Interviewer: The target is an SMI1/KNR4 family protein from Stutzerimonas nitrititolerans: MNNWKYAKNNVTEVEIKEVESLSGFLLSDELKKVLIELNNGRPKNNLFDTKKAKGRVFEKLLSINKEDSENIFKTNESLSNQLPENMLALAADPFGNYICINKDQQAFLWLHETSELEATGKTMTGLIDSLYS

The starting antibody Fv, numbered sequentially along each chain, is: VH: QVHLVQSGAEVKEPGSSVTVSCKASGGIIHDRAISWVRQAPGQGLEWMGGIDIFDDTTTSAQRFQGRVTFTADESTTTVYMDLSSLRSDDTAVYYCARGAYYRAPSSGGRLVSVFYSWGQGTLVTVSS VL: EIVMTQSPATLSLSSGERATLSCRASRSVNGGLAWYQQKPGQAPRLLIYDTYRRYTGFSARFAGSGSGTEFTLTISSLQSEDSAIYYCQQQYGDVIATFGQGTKVEIK

Designer: Every structure and outcome here is computed rather than measured, with each design judged at its predicted interface.

Interviewer: Heavy Tyr116, in CDR-H3, rests against the target's Pro94. What does p.Tyr116Phe do?

Designer: Predicted affinity falls, so the starting design remains the incumbent. Phenylalanine still meets Pro94, but heavy Tyr102 loses touch with the target's Phe95. The missing hydroxyl may help position the loop.

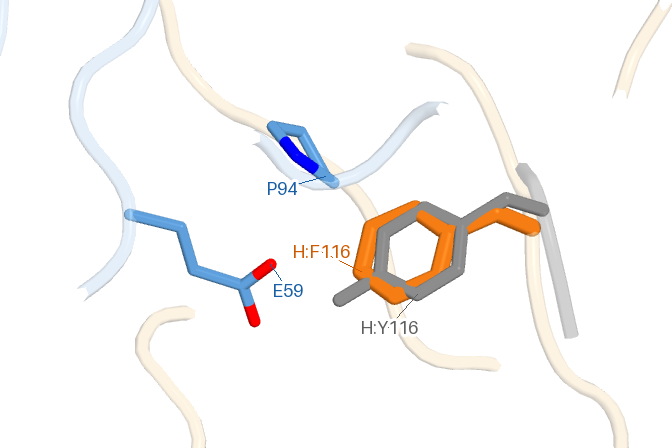
Heavy p.Tyr116Phe near target Glu59 and Pro94, with the old side chain gray, the new one orange and target residues blue. In every panel, a dashed line is a polar contact in that particular model; some don't hold up in repeat predictions, and the text doesn't count them.

Interviewer: Light Tyr49, a framework residue, lies against the target's Phe95 and hydrogen-bonds to its Asn97. How does p.Tyr49Gln fare?

Designer: It is predicted to diminish binding sharply and is dropped. The complex cannot be placed reliably, so there are no new contacts to read. Glutamine can form hydrogen bonds, but it probably cannot replace a broad ring against Phe95.

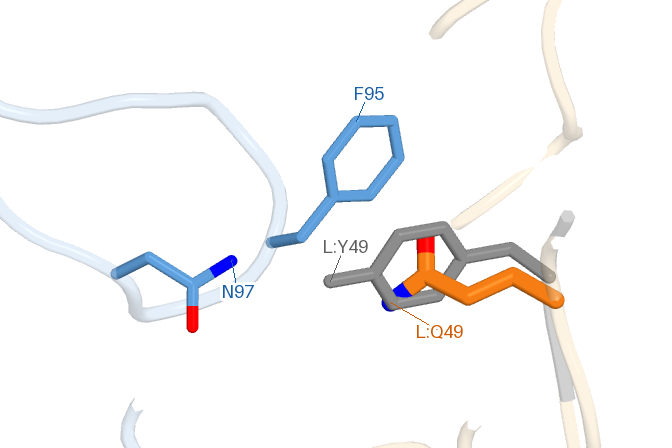
Light p.Tyr49Gln with target Phe95 and Asn97.

Interviewer: Take heavy p.Asp55Asn/p.Tyr101Trp. Asp55 in CDR-H2 forms a salt bridge with the target's Lys44, while Tyr101 in CDR-H3 only grazes its Leu47 and Val57.

Designer: Predicted affinity holds about level, and the incumbent stays. Asparagine gives up the salt bridge and just brushes Lys44, while tryptophan remains as peripheral as tyrosine. The bridge may be dispensable, although the two substitutions could offset each other.

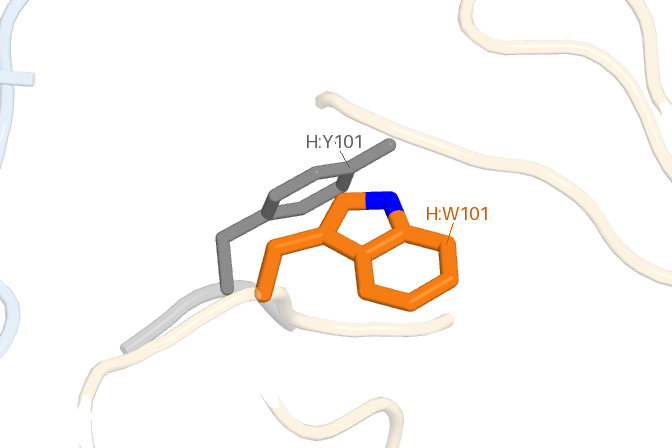
Heavy p.Tyr101Trp, with no target residue close enough to draw.

Interviewer: What about heavy p.Tyr102Leu with light p.Asp50Leu? Tyr102 in CDR-H3 contacts the target's Val57 and Phe95, and Asp50 in CDR-L2 skims its Arg56.

Designer: The pair is predicted to diminish binding and is set aside. Heavy Leu102 keeps Phe95 but misses Val57, and light Leu50 makes no lasting contact. The shorter reach could be responsible, as could removing a negative charge near an arginine. This variant cannot separate them.

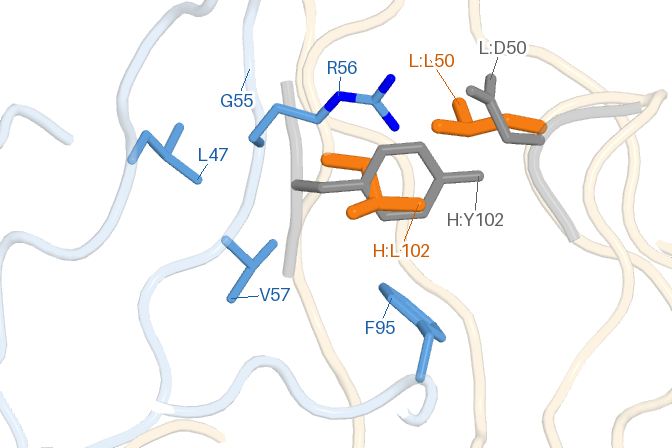
Heavy p.Tyr102Leu and light p.Asp50Leu with target Leu47, Gly55, Arg56, Val57 and Phe95.

Interviewer: Heavy Ile53, in CDR-H2, makes only glancing contact with the target's Lys5 and Tyr6. What happens with p.Ile53Leu?

Designer: Predicted affinity rises, and this variant becomes the incumbent. Leu53 forms a backbone hydrogen bond with Lys5, and heavy His30 gains one with the target's Arg42. Leucine branches farther from the backbone than isoleucine, which may let these loops settle more comfortably, though the new bonds need not be the cause.

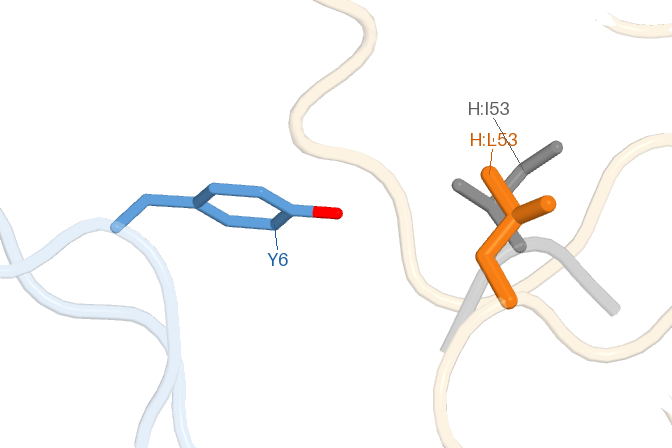
Heavy p.Ile53Leu beside target Tyr6.

Interviewer: Its neighbor, heavy Phe54, nestles against the target's Lys5, Pro43 and Lys44. And p.Phe54Gly?

Designer: Predicted affinity falls steeply, so phenylalanine stays. Glycine has no stable hold on the target, the binder shifts, and the backbone hydrogen bonds from heavy His30 and Leu53 disappear. The ring probably anchors this edge by covering the proline and the hydrocarbon stems of the lysines.

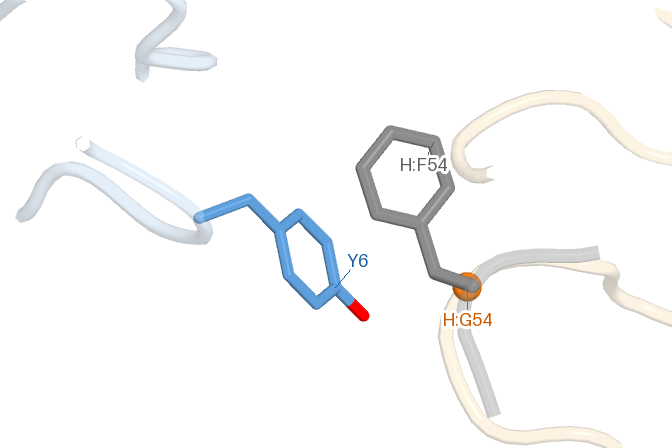
Heavy p.Phe54Gly near target Tyr6, with the old binder laid onto the new pose.

Interviewer: Consider heavy p.Val114Tyr with light p.Tyr49Asn. Val114 in CDR-H3 touches the target's Phe95, as does Tyr49, which also hydrogen-bonds to the target's Asn97.

Designer: This variant is predicted to diminish binding greatly and is discarded. No trustworthy arrangement of the complex emerges. Losing the light-chain ring could suffice, given the glutamine result, but a bulky tyrosine at heavy 114 might also crowd Phe95.

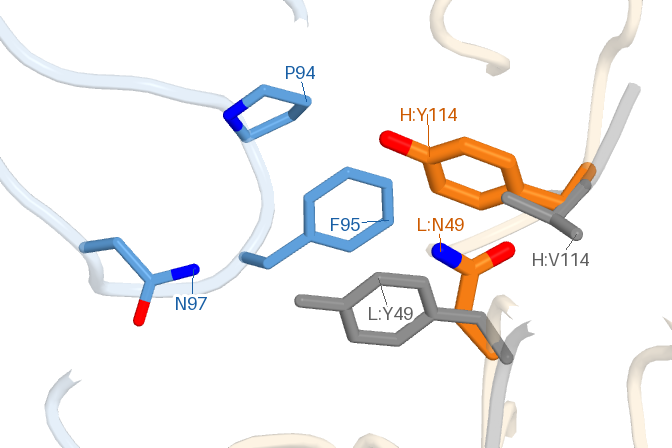
Light p.Tyr49Asn and heavy p.Val114Tyr with target Pro94, Phe95 and Asn97.

Interviewer: Heavy Gly99, near the base of CDR-H3, has no consistent contact with the target. What comes of p.Gly99Ala?

Designer: It is predicted to boost binding and joins heavy Leu53 in the incumbent. Alanine does not engage the target either, so contacts don't explain the gain. It restricts the backbone more than glycine and might steady the long loop.

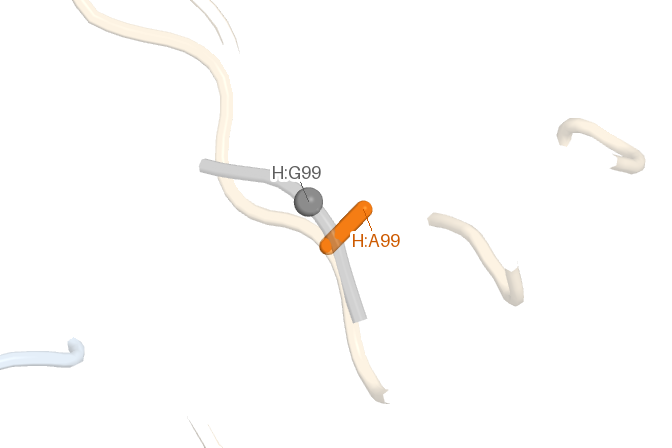
Heavy p.Gly99Ala, with no target residue within drawing range.

Interviewer: In this incumbent, heavy Phe54 lies against the target's Lys5, Arg42, Pro43 and Lys44. How about p.Phe54Leu?

Designer: Predicted affinity falls, and the substitution is not kept. Leucine holds on to Lys5 and Lys44 but loses Arg42 and Pro43. Together with the larger loss for glycine, this suggests that a hydrophobic side chain helps, and that a broad, flat one covers the patch better.

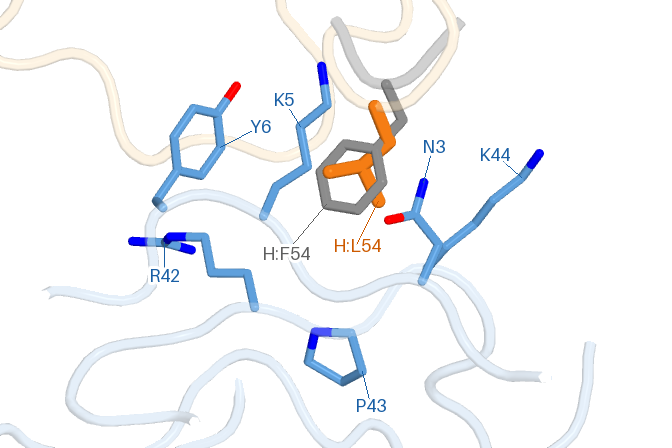
Heavy p.Phe54Leu with target Asn3, Lys5, Tyr6, Arg42, Pro43 and Lys44.

Interviewer: Suppose heavy p.Val114Ile is paired with light p.Arg53Ser. Val114 meets the target's Phe95, and Arg53 in CDR-L2 sits close to another positive charge, the target's Arg56.

Designer: Predicted binding is essentially unchanged, and neither is carried forward. Isoleucine still meets Phe95, while serine lightly brushes the target's Glu113. Removing the like-charge pairing brings no evident benefit in this combination, perhaps because flexible arginines can avoid each other.

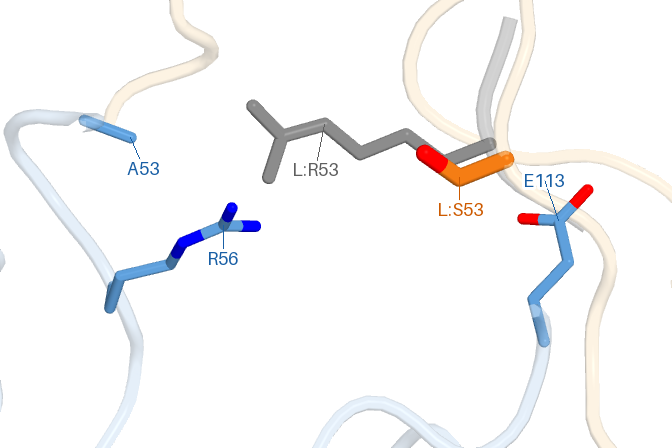
Light p.Arg53Ser with target Ala53, Arg56 and Glu113.

Interviewer: What of heavy p.Arg32Leu with light p.Arg54Gly? Arg32 in CDR-H1 hydrogen-bonds to the backbone of the target's Lys44. Arg54 in CDR-L2 makes backbone hydrogen bonds with the target's His112 and Glu113, and also lies along Glu113 in a salt bridge.

Designer: Predicted affinity falls a long way, leaving the incumbent in place. Heavy Leu32 has no persistent contact, and light Gly54 retains only the bond to His112. The binder moves, parting heavy His30 from the target's Arg42, and heavy Leu53 and Phe54 from its Lys5. Neither replacement has a polar side chain, so either could loosen the fit.

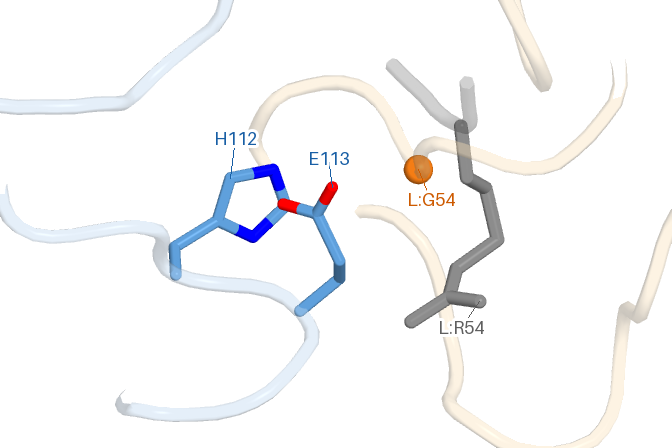
Light p.Arg54Gly with target His112 and Glu113.

Interviewer: Light Tyr49 sits against the target's Phe95 in the incumbent. What does p.Tyr49Thr give?

Designer: Threonine is predicted to diminish binding, so tyrosine is retained. It does still contact Phe95, and the complex stays defined, unlike with glutamine. Its methyl group may supply a little of the nonpolar surface that the ring offers.

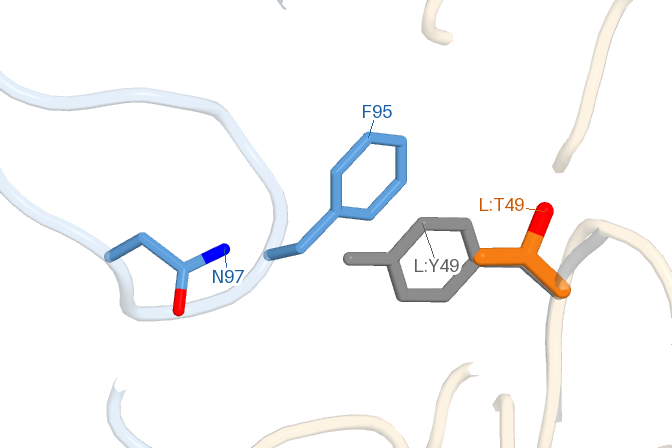
Light p.Tyr49Thr with target Phe95 and Asn97.

Interviewer: Neither heavy Ile28 in CDR-H1 nor heavy Val112 in CDR-H3 has a regular contact with the target. How does p.Ile28Thr/p.Val112Gly turn out?

Designer: Predicted affinity rises, and both pass into the incumbent. The new residues also stay clear of the target, and heavy Leu53 even loses its backbone hydrogen bond with the target's Lys5. Contacts offer no explanation. A change in loop shape is possible, but neither substitution can be credited alone.

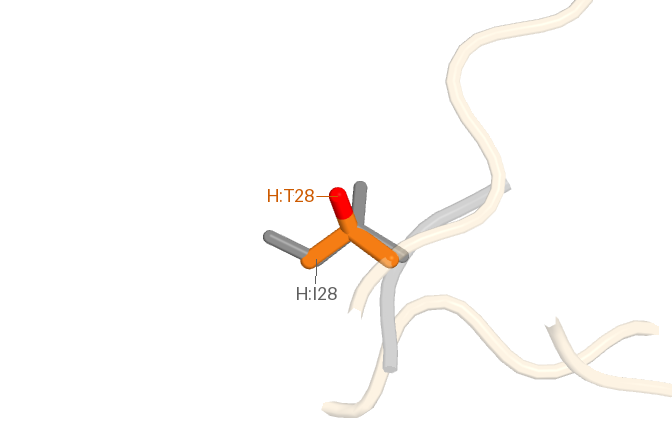
Heavy p.Ile28Thr, with no target residue near enough to show.

Interviewer: Heavy Leu53 now only skirts the target's Lys5 and Tyr6. What if p.Leu53Ile restores the original residue?

Designer: The reversal is predicted to diminish binding, so leucine stays. Isoleucine makes the backbone hydrogen bond with Lys5, while heavy Asp31 loses its own with Tyr6. Leucine thus comes out ahead in both backgrounds, whichever residue has the Lys5 bond. That points to the fit of the neighboring loops more than to that bond.

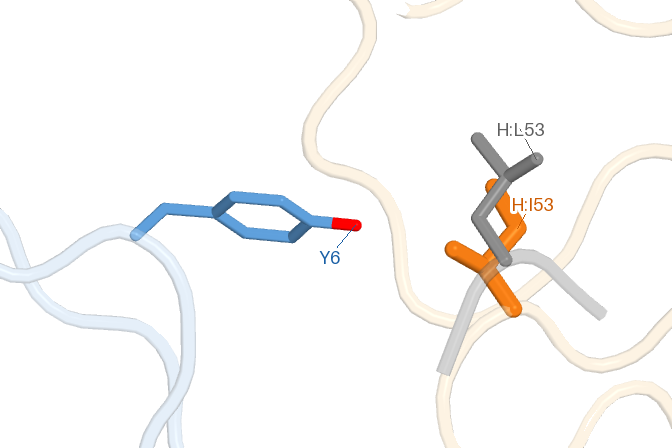
Heavy p.Leu53Ile beside target Tyr6.

Interviewer: And heavy p.Tyr101Pro/p.Val114Ile? Tyr101 is just within reach of the target's Asn46, and Val114 rests against its Phe95.

Designer: Predicted affinity falls markedly, and the pair is rejected. Proline grazes the target's Asn46 and Leu47, and isoleucine keeps Phe95. Heavy Leu53 regains its bond with the target's Lys5, but heavy Asp31 loses its bond with Tyr6, and heavy Tyr102 leaves both Val57 and Phe95. Since Ile114 also appears in a neutral variant, proline is the likelier cause, perhaps by bending the backbone beside Tyr102.

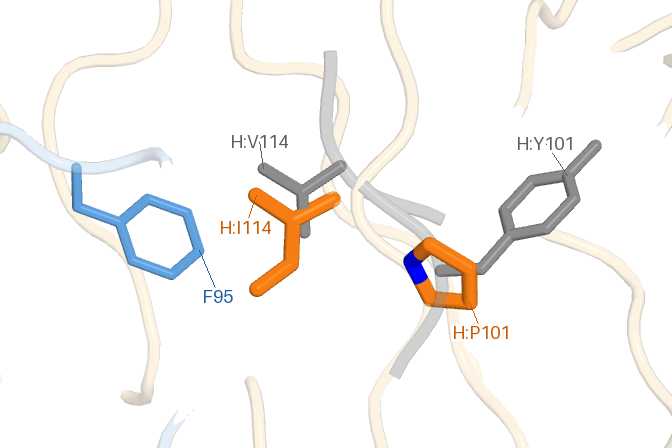
Heavy p.Tyr101Pro/p.Val114Ile with target Phe95.

Interviewer: Which design comes out best overall?

Designer: The one carrying heavy p.Ile28Thr/p.Ile53Leu/p.Gly99Ala/p.Val112Gly, with the light chain unchanged. Its interface is confidently modelled, and its predicted affinity is far above that of the start. Its sequence is: VH: QVHLVQSGAEVKEPGSSVTVSCKASGGTIHDRAISWVRQAPGQGLEWMGGIDLFDDTTTSAQRFQGRVTFTADESTTTVYMDLSSLRSDDTAVYYCARAAYYRAPSSGGRLGSVFYSWGQGTLVTVSS VL: EIVMTQSPATLSLSSGERATLSCRASRSVNGGLAWYQQKPGQAPRLLIYDTYRRYTGFSARFAGSGSGTEFTLTISSLQSEDSAIYYCQQQYGDVIATFGQGTKVEIK

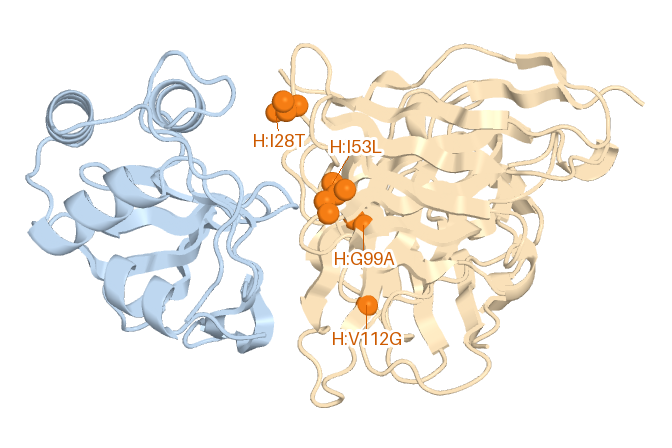
The whole final complex, with the target pale blue, the binder pale orange and side chains that differ from the start as orange spheres.

Interviewer: So what does this target want from a binder?

Designer: The predictions favor a nonpolar, largely aromatic cradle around the target's Pro94 and Phe95, built from heavy Ala100, Tyr102, Val114 and Tyr116 and light Leu46, Tyr49, Tyr55 and Thr56. Tyrosine is preferred at light 49, where it also bonds to the target's Asn97, and at heavy 116, where it hydrogen-bonds to the target's Glu59 in the final model. A second patch, the target's Lys5 and Arg42 through Lys44, favors the broad ring of heavy Phe54.

Polar contacts flank these patches. Heavy Asp31 pairs with the target's Arg42, heavy Arg32 with its Lys44 backbone, and light Arg54 with its Glu113, though none is tested alone. The gains come from positions with little or no direct contact: leucine at heavy 53, alanine at heavy 99, and threonine at heavy 28 together with glycine at heavy 112.

The predictions argue against shrinking the rings at heavy 54 and light 49, removing heavy Arg32 and light Arg54 together, and, less certainly, placing proline at heavy 101.